Target, a DUF6461 domain-containing protein from Saccharopolyspora cebuensis, or possibly one domain of it: MSGGGERFSWLADPQLVMWCVTFVRGVSPVEALRRLGAEPVSEKLTAGEAASQPTADEGAWMARAAELDSGWSVVVELLSWQGARPALLELASADTEVVSVFLSGSGADVFHYAAGGKVVTWFEPTMPESCGGTEPDRFAAAMQRVGLGADEEFTSGPGGALELIRQEFGIELDRHLLLDAPLVAGLVRK

Starting design, a 63-residue minibinder: MTDEEFDKKLEKIEEELYEKAKDPKIAELIAENKEIALKRAWPEDKALVLWFFEKQVDWVEKQ

This is the structural model for those sequences.
């Protein structure tokens, strides 16, 4: 077993469709939200509370953020993909590093690493030959180590991407943080 | 792509979801999520939205 398969069994949760996690090094959760175009609100919200906000009728929705022990902040999005927009990742990576993964639940997944205002690497975890950025090969050894792109079960792509992030950046993510914890929230407007 | 082409592709995706999913509750969830994603998508997101949901059709077929 090449890595985090059992560690990531919760990825099968049906709530995790078209979701994105974006990690920003050395900034607060409030600042991470702002860098991704979300204006902070005063309440902390669970995923369910964020989804139930009445602002959905006004073309707006909620992203959530937390500070992690690693010195990174995470922005969590459900049915939202601000962290998969290269232009926002370039802005968010000003004077720092940003790592994001968009996970569709069905293999339409994309990983980005941005630093110093530019996208350094992107690739599709389930089809890593689809890649780019200023250094498209930067994570090639890490990809092989975690088994990305092997003809394996559906979860090897998303689980492998998260395991790569854990190994390369020391960042861990769990279901409680994604879904159950009340987190700082921010409003995204279309 | 034109709005008409996009709408036709989305209609086909939803038809295929209900045809191919072994559990109709999964197709229903995906269709509801598609409706939400469409409300949130900018015009430049059309190709990305189709990519996401075409992959979900492939996924439900393999389950």
């Amino acid at each position: 077993m090449s890595g985090g398969g059992e560690r990531f069994s919760w990825l099968a949760d049906p709530q995790l469709v078209m979701w994105c996690v974006t990690f920003v090094r050395g900034v607060s959760p409030v600042e991470a939200l702002r860098r991704l175009g979300a204006e902070p609100v005063s309440e902390k919200l669970t995923a369910g509370e964020a989804a139930s906000q009445p602002t959905a009728d006004e073309g707006a929705w909620m992203a959530r953020a937390a500070e992690l022990d690693s010195g990174w902040s995470v922005v969590v999005e459900l049915l939202s993909w601000q962290g998969a927009r290269p232009a926002l990742l370039e802005l968010a990576s000003a004077d720092t590093e940003v790592v994001s993964v968009f996970l569709s639940g069905s293999g339409a997944d994309v990983f980005h690493y941005a630093a110093g205002g530019k996208v350094v690497t992107w690739f599709e975890p389930t089809m890593p030959e689809s890649c780019g950025g200023t250094e498209p090969d930067r994570f090639a050894a890490a990809m092989q180590r975690v088994g990305l792109g092997a003809d394996e079960e559906f979860t090897s792509g998303p689980g492998g991407a998260l395991e790569l992030i854990r190994q390369e950046f020391g960042i861990e993510l769990d279901r409680h943080l994604l879904l159950d914890a009340p987190l700082v929230a921010g409003l995204v407007r279309k | 792509m034109t709005d008409e082409e996009f709408d036709k592709k989305l209609e086909k995706i939803e038809e295929e979801l209900y045809e191919k999913a072994k559990d109709p509750k999964i197709a229903e969830l995906i269709a509801e999520n598609k409706e939400i994603a469409l409300k949130r998508a900018w015009p430049e997101d059309k190709a990305l939205v189709l990519w996401f949901f075409e992959k979900q059709v492939d996924w439900v077929e393999k389950q």

The site lay largely in the target's loops, notably V17–M18, L79–R85 and S104–D109, with W61 and F102 supplied by strands and K190 by the end of the chain. The binder faced it with helix 2, helix 3 and the loop between them. All structures were modelled, and every verdict on binding is a prediction drawn from those models, not a measurement. Mutated residues always belong to the binder, and the partners they touch to the target.

The first variant was N33→Q/R40→K/W59→K. N33 had rested on the target's L79 and W59 on S106, while R40 lay against W61 and L79 and hydrogen-bonded to the backbone of L78 and L79. The predicted effect was strongly negative, and the starting sequence remained the working design. No reliable binding mode emerged. Lysine keeps arginine's charge but lacks its flat, multi-donor guanidinium group, a plausible loss, although the other mutations could have mattered as much.

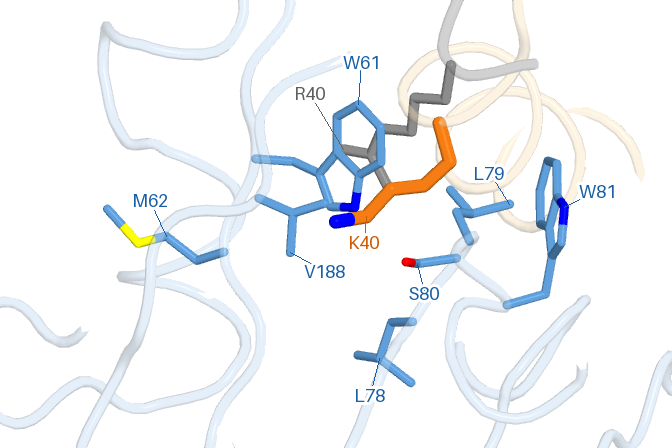
R40→K, overlaid on the earlier pose near target W61, L78 and L79, with the old side chain gray, the new one orange and target residues blue. Dashes in these pictures mark polar contacts in a single prediction; the description keeps to bonds found in a majority of the models.

F52→I/W59→F altered two aromatics on helix 3. F52 had touched the target's M18, F102 and A108, and W59 had touched S106. This variant had a positive predicted effect and became the working design. I52 kept M18 and F102 while exchanging A108 for S104, and F59 stayed on S106. Both positions remained hydrophobic, but such similar contacts did not explain the gain.

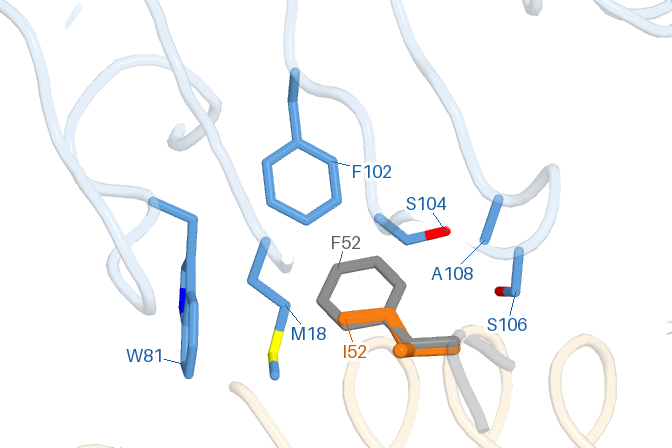
F52→I among target M18, F102, S104 and A108.

In E44→Q/L48→S, the glutamate had only grazed the target's R85, whereas the leucine had leaned on W81. The predicted effect proved heavily negative, and the binder could not be placed with confidence. Serine is too small and polar to cover an indole ring as leucine does, and glutamine removes a negative charge near an arginine. Either might have contributed.

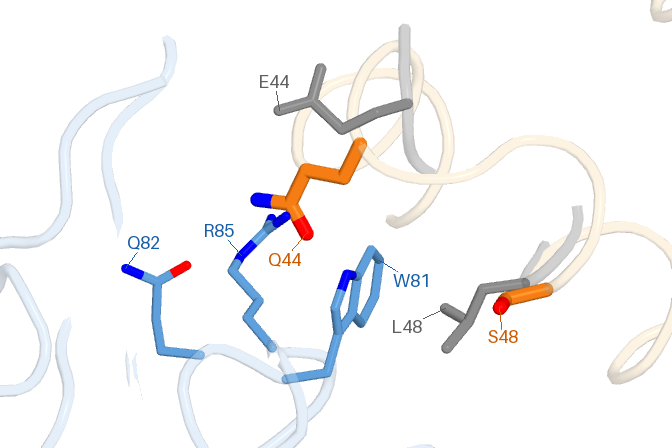
E44→Q/L48→S, overlaid on the earlier pose near target W81 and R85.

I36→W/I52→A enlarged a side chain that sat on the target's L79 and shrank one that met M18, F102 and S104. The result was a large negative predicted effect. W36 reached the target's A56 as well as L79. A52 retained M18 and made a backbone hydrogen bond to S106 but no longer reached F102, which the binder's L48 now touched. The binder's K39 also lost its backbone bond to the target's K190. Alanine probably left the hydrophobic patch underfilled, though tryptophan may also have shifted the fit.

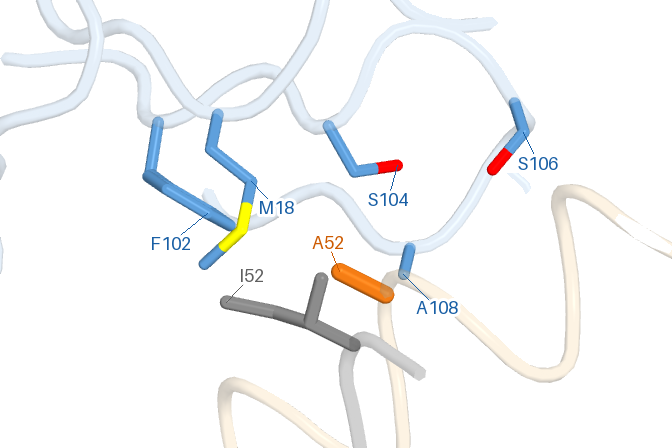
I52→A beside target M18, F102 and S106.

N33→L/W42→F changed the asparagine on the target's L79 and the loop tryptophan lying against R85 and K190. Here the predicted effect was positive, and both mutations entered the working design. L33 met V17 and M18, and F42 added W61 to its predecessor's partners. Elsewhere, the binder's E44 formed a salt bridge with the target's R85 and its W51 reached V110, while F59 drew away from S106. Leucine plausibly suited its nonpolar neighbours, and the smaller ring may have settled more easily beside W61, but their shares could not be separated.

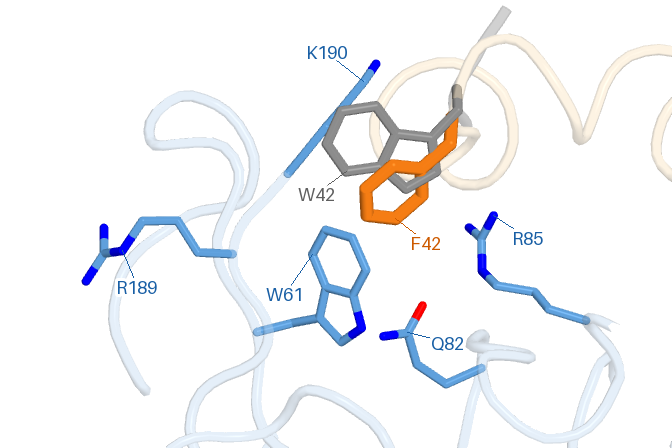
W42→F among target W61, R85 and K190.

F53→Q/Q56→L exchanged polar and nonpolar character along helix 3, where F53 had contacted the target's M18 and Q56 its S106. Modelling gave a sharply negative effect and no dependable complex. The variant may have mismatched both surfaces, offering an amide to methionine and a hydrocarbon to the serine hydroxyl.

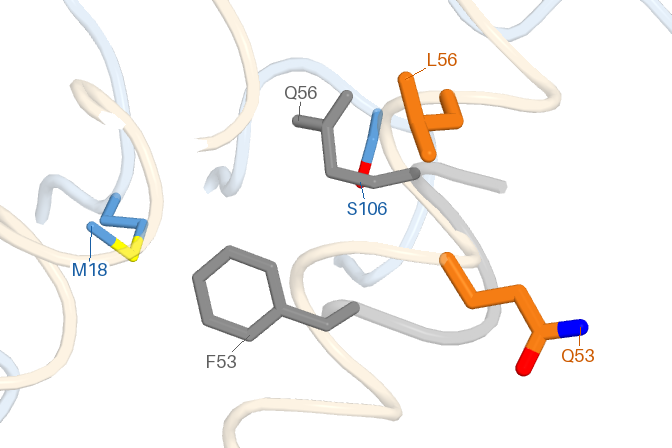
F53→Q/Q56→L, overlaid on the earlier pose near target M18 and S106.

L33→V/A37→G trimmed two residues of helix 2, the first touching the target's V17 and M18, the second M18 and W81. The predicted effect was negative by a wide margin. V33 kept only M18, and G37 scarcely reached either partner. The binder's I52, K55 and Q56 all lost their hold on the target's S106, although F59 regained contact with it. Thinner packing was a likely cause, perhaps compounded by the lower helix propensity of valine and especially glycine.

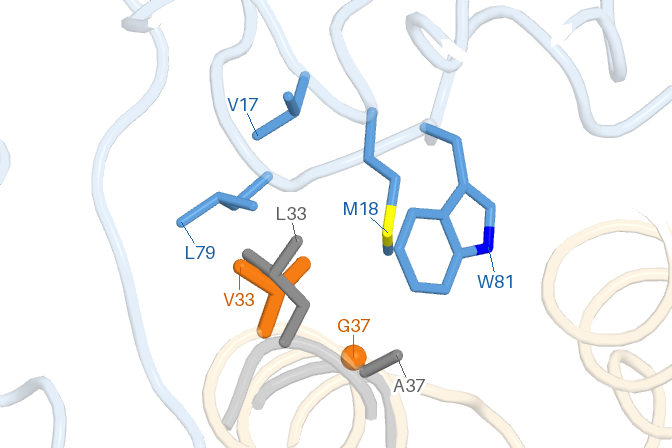
L33→V/A37→G facing target V17, M18 and W81.

L33→A/R40→E/A41→L replaced the leucine on the target's V17 and M18, the arginine on W61, L78 and L79, and an alanine whose backbone bonded to K190. Its predicted effect was severely negative, with the binding geometry left uncertain. Glutamate cannot donate hydrogen bonds to backbone carbonyls as arginine can, and alanine offers little packing surface, but no single mutation could be blamed.

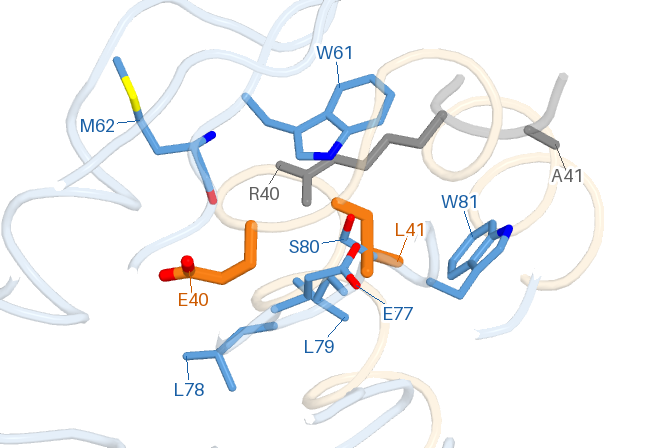
R40→E/A41→L, overlaid on the earlier pose near target W61, L78 and L79.

A41→V/K55→P involved the same alanine, bonded through its backbone to the target's K190, and a lysine running along S106, G107 and A108. A strongly negative effect was predicted, and no convincing pose was found. Proline lacks the amide hydrogen needed within a helix and may have distorted helix 3. Branched valine might also have constrained the loop.

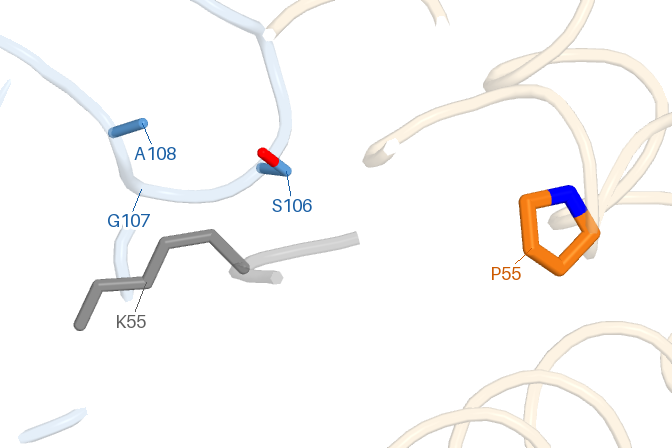
K55→P, overlaid on the earlier pose near target S106, G107 and A108.

E32→K/I52→F/F59→W reversed one charge and restored two original aromatics. E32 had no persistent partner, I52 touched the target's M18, F102 and S104 and bonded through its backbone to S106, and F59 only brushed S106. The predicted effect came out positive, making this the working design. K32 likewise made no lasting contact, F52 met M18, F102 and A108, and W59 spanned S106 and F154. The binder's R40 gained the target's W81, W51 gained F102, and K55 left S106 and formed a salt bridge with E124, while A37 and F53 lost M18. Larger rings may have filled the site better, yet removing them had been favorable earlier, so either the context of L33 and F42 or the new charge may have mattered.

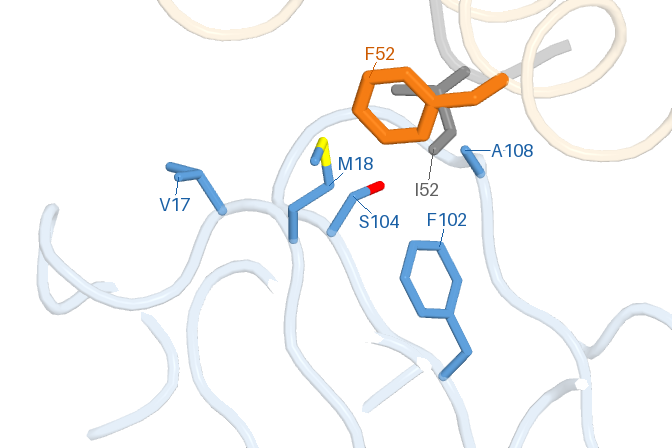
I52→F among target M18, F102 and A108.

R40→P/L48→Y/F52→W came next. R40 had lain on the target's W61 and W81 and bonded to the L79 backbone, L48 on W81 and A84, and F52 on M18, F102 and A108. The predicted effect was deeply negative, and the model settled on no trustworthy arrangement. Proline removed the arginine's hydrogen-bond donors, and the bulkier rings may have crowded the interface.

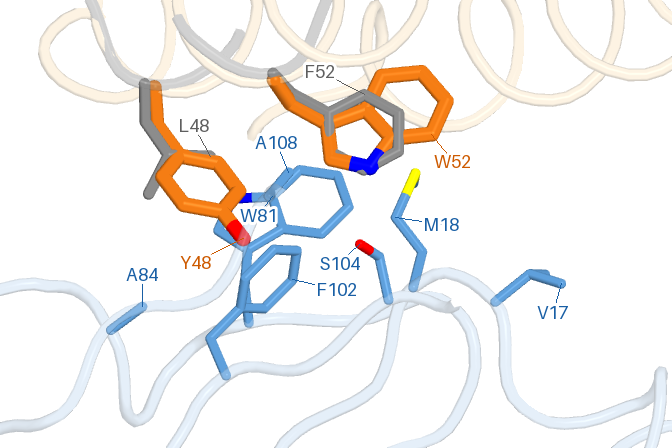
L48→Y/F52→W, overlaid on the earlier pose near target M18, W81, A84 and F102.

In L38→Q/K62→Y, the leucine had bonded through its backbone to the target's K190, and the lysine had rested against F154. The pair had a large negative predicted effect. Q38 preserved the backbone bond, but Y62 left F154 and merely skimmed E153. The binder's F52 lost the target's A108, while its V49 gained W81. These modest changes did not readily account for so large a decline.

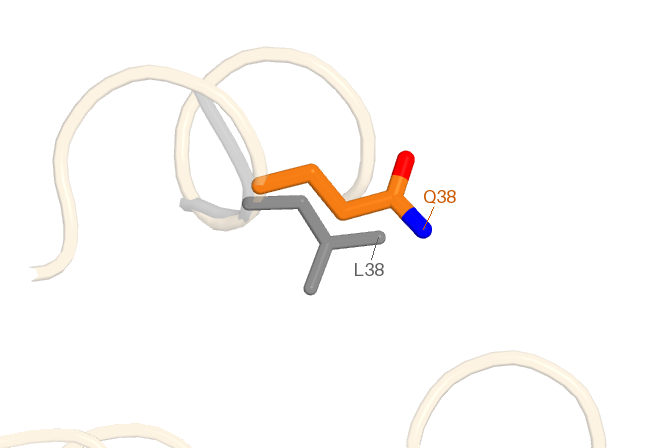
L38→Q, with no target residue near enough to be drawn.

F42→T/W59→N put small polar residues in place of the rings contacting the target's W61, R85 and K190, and its S106 and F154, respectively. The predicted effect was strongly negative, leaving no well-defined complex. Both positions had accommodated either phenylalanine or tryptophan, which suggested a need for broad aromatic surface at one or both.

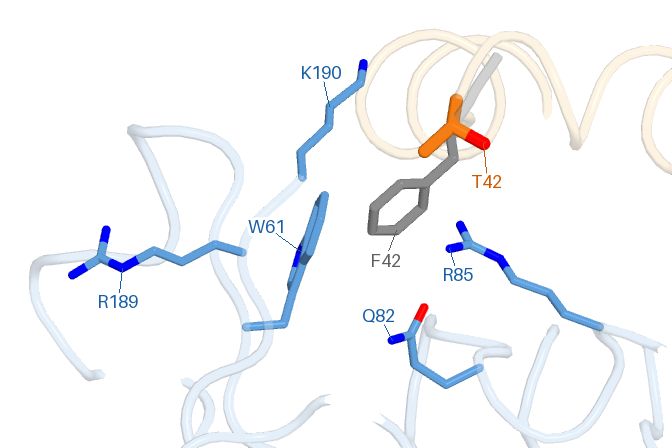
F42→T beside target W61, R85 and K190.

L33→K/D45→K/Q56→F altered the leucine on the target's M18, an aspartate hydrogen-bonded to W81 and salt-bridged to R85, and a glutamine hydrogen-bonded to S106. Once more the prediction was a steeply negative effect, without a credible docking position. Lysine at 45 would set a positive charge against R85, and phenylalanine could not replace the glutamine's bond, though the variant isolated neither change.

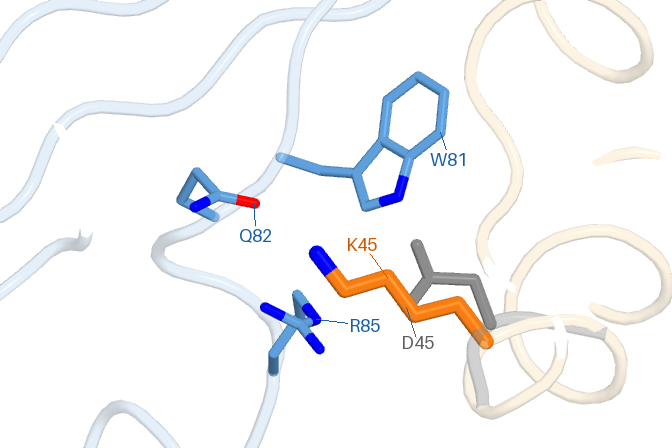
D45→K, overlaid on the earlier pose near target W81 and R85.

For A37→W/F52→L/Q56→N, the original alanine had been in slight contact with the target's M18 and W81, F52 had met M18, F102 and A108, and Q56 had bonded to S106. The predicted effect was large and negative. W37 engaged M18 and W81 and N56 kept its bond, but L52 held only F102. The binder's L48 lost the target's W81 and its W51 lost F102 and D109, despite new contacts from K55 to E124 and from W59 to the S106 backbone. Since the similarly sized isoleucine had been tolerated at 52, the bulk of W37 may have been what displaced helix 3.

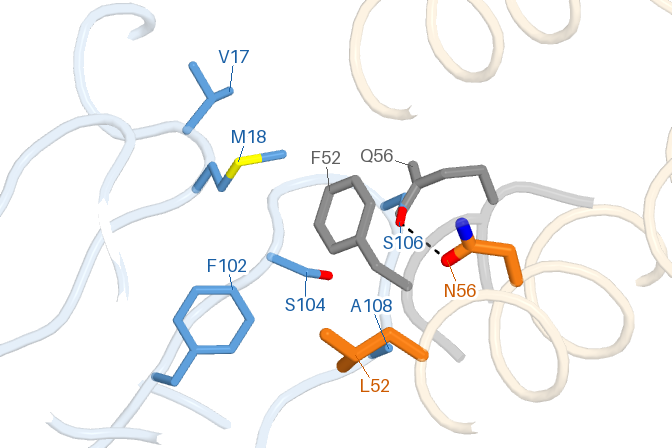
F52→L/Q56→N near target M18, F102 and S106.

L33→K/A41→M/K62→M changed the residues that touched the target's M18, bonded through the backbone to K190 and lay against F154, respectively. Its predicted effect was also strongly negative. K33 left M18 for V17 and hydrogen-bonded to S106 and the S104 backbone. M41 and M62 preserved their predecessors' contacts, but the binder's L38 lost its backbone bond to the target's K190. The new polar bonds may not have repaid the cost of partly burying a charge and giving up leucine's packing.

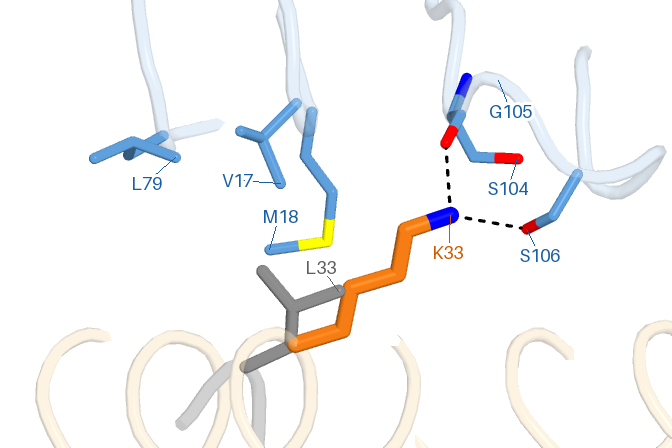
L33→K near target V17, M18, S104 and S106.

The best design overall was therefore the one reached with E32→K/I52→F/F59→W. It differed from the start only by E32→K/N33→L/W42→F, had a confidently modelled interface and was predicted to bind far better.

Final design: MTDEEFDKKLEKIEEELYEKAKDPKIAELIAKLKEIALKRAFPEDKALVLWFFEKQVDWVEKQ

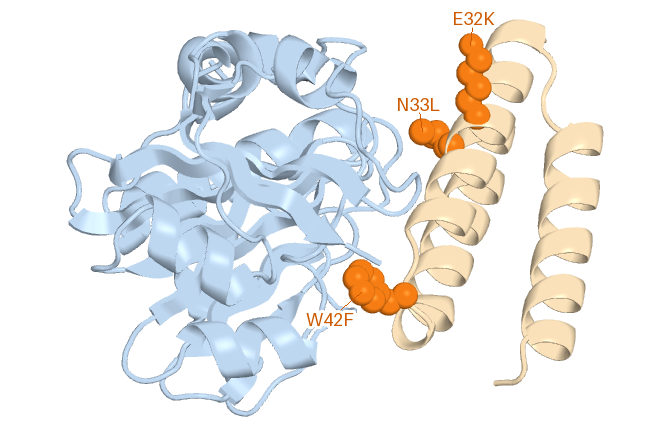
The final complex, with the target pale blue, the binder pale orange and the side chains that differ from the start as orange spheres.

Because mutations always came in groups, preferences at individual positions remained inferences. The predictions favored hydrophobic cover for the target's M18, L79, W81 and F102, supplied by binder L33, I36, L48, W51 and F52, with isoleucine also workable at 52. They favored aromatic rings at binder position 42, against W61, R85 and K190, and at 59, beside S106 and F154. Polar contacts completed the interface, with binder R40 bonding to the target's L79 backbone, E44 and D45 pairing with R85, K55 with E124, Q56 with S106, and the backbone of binder residues 38, 39 and 41 with K190. The predictions disfavored variants that put proline or glycine in the contacting helices, small or polar residues at the hydrophobic positions, much greater bulk at 36, 37 or 48, or a positive charge opposite R85, as well as those that replaced binder R40, A41 or K62.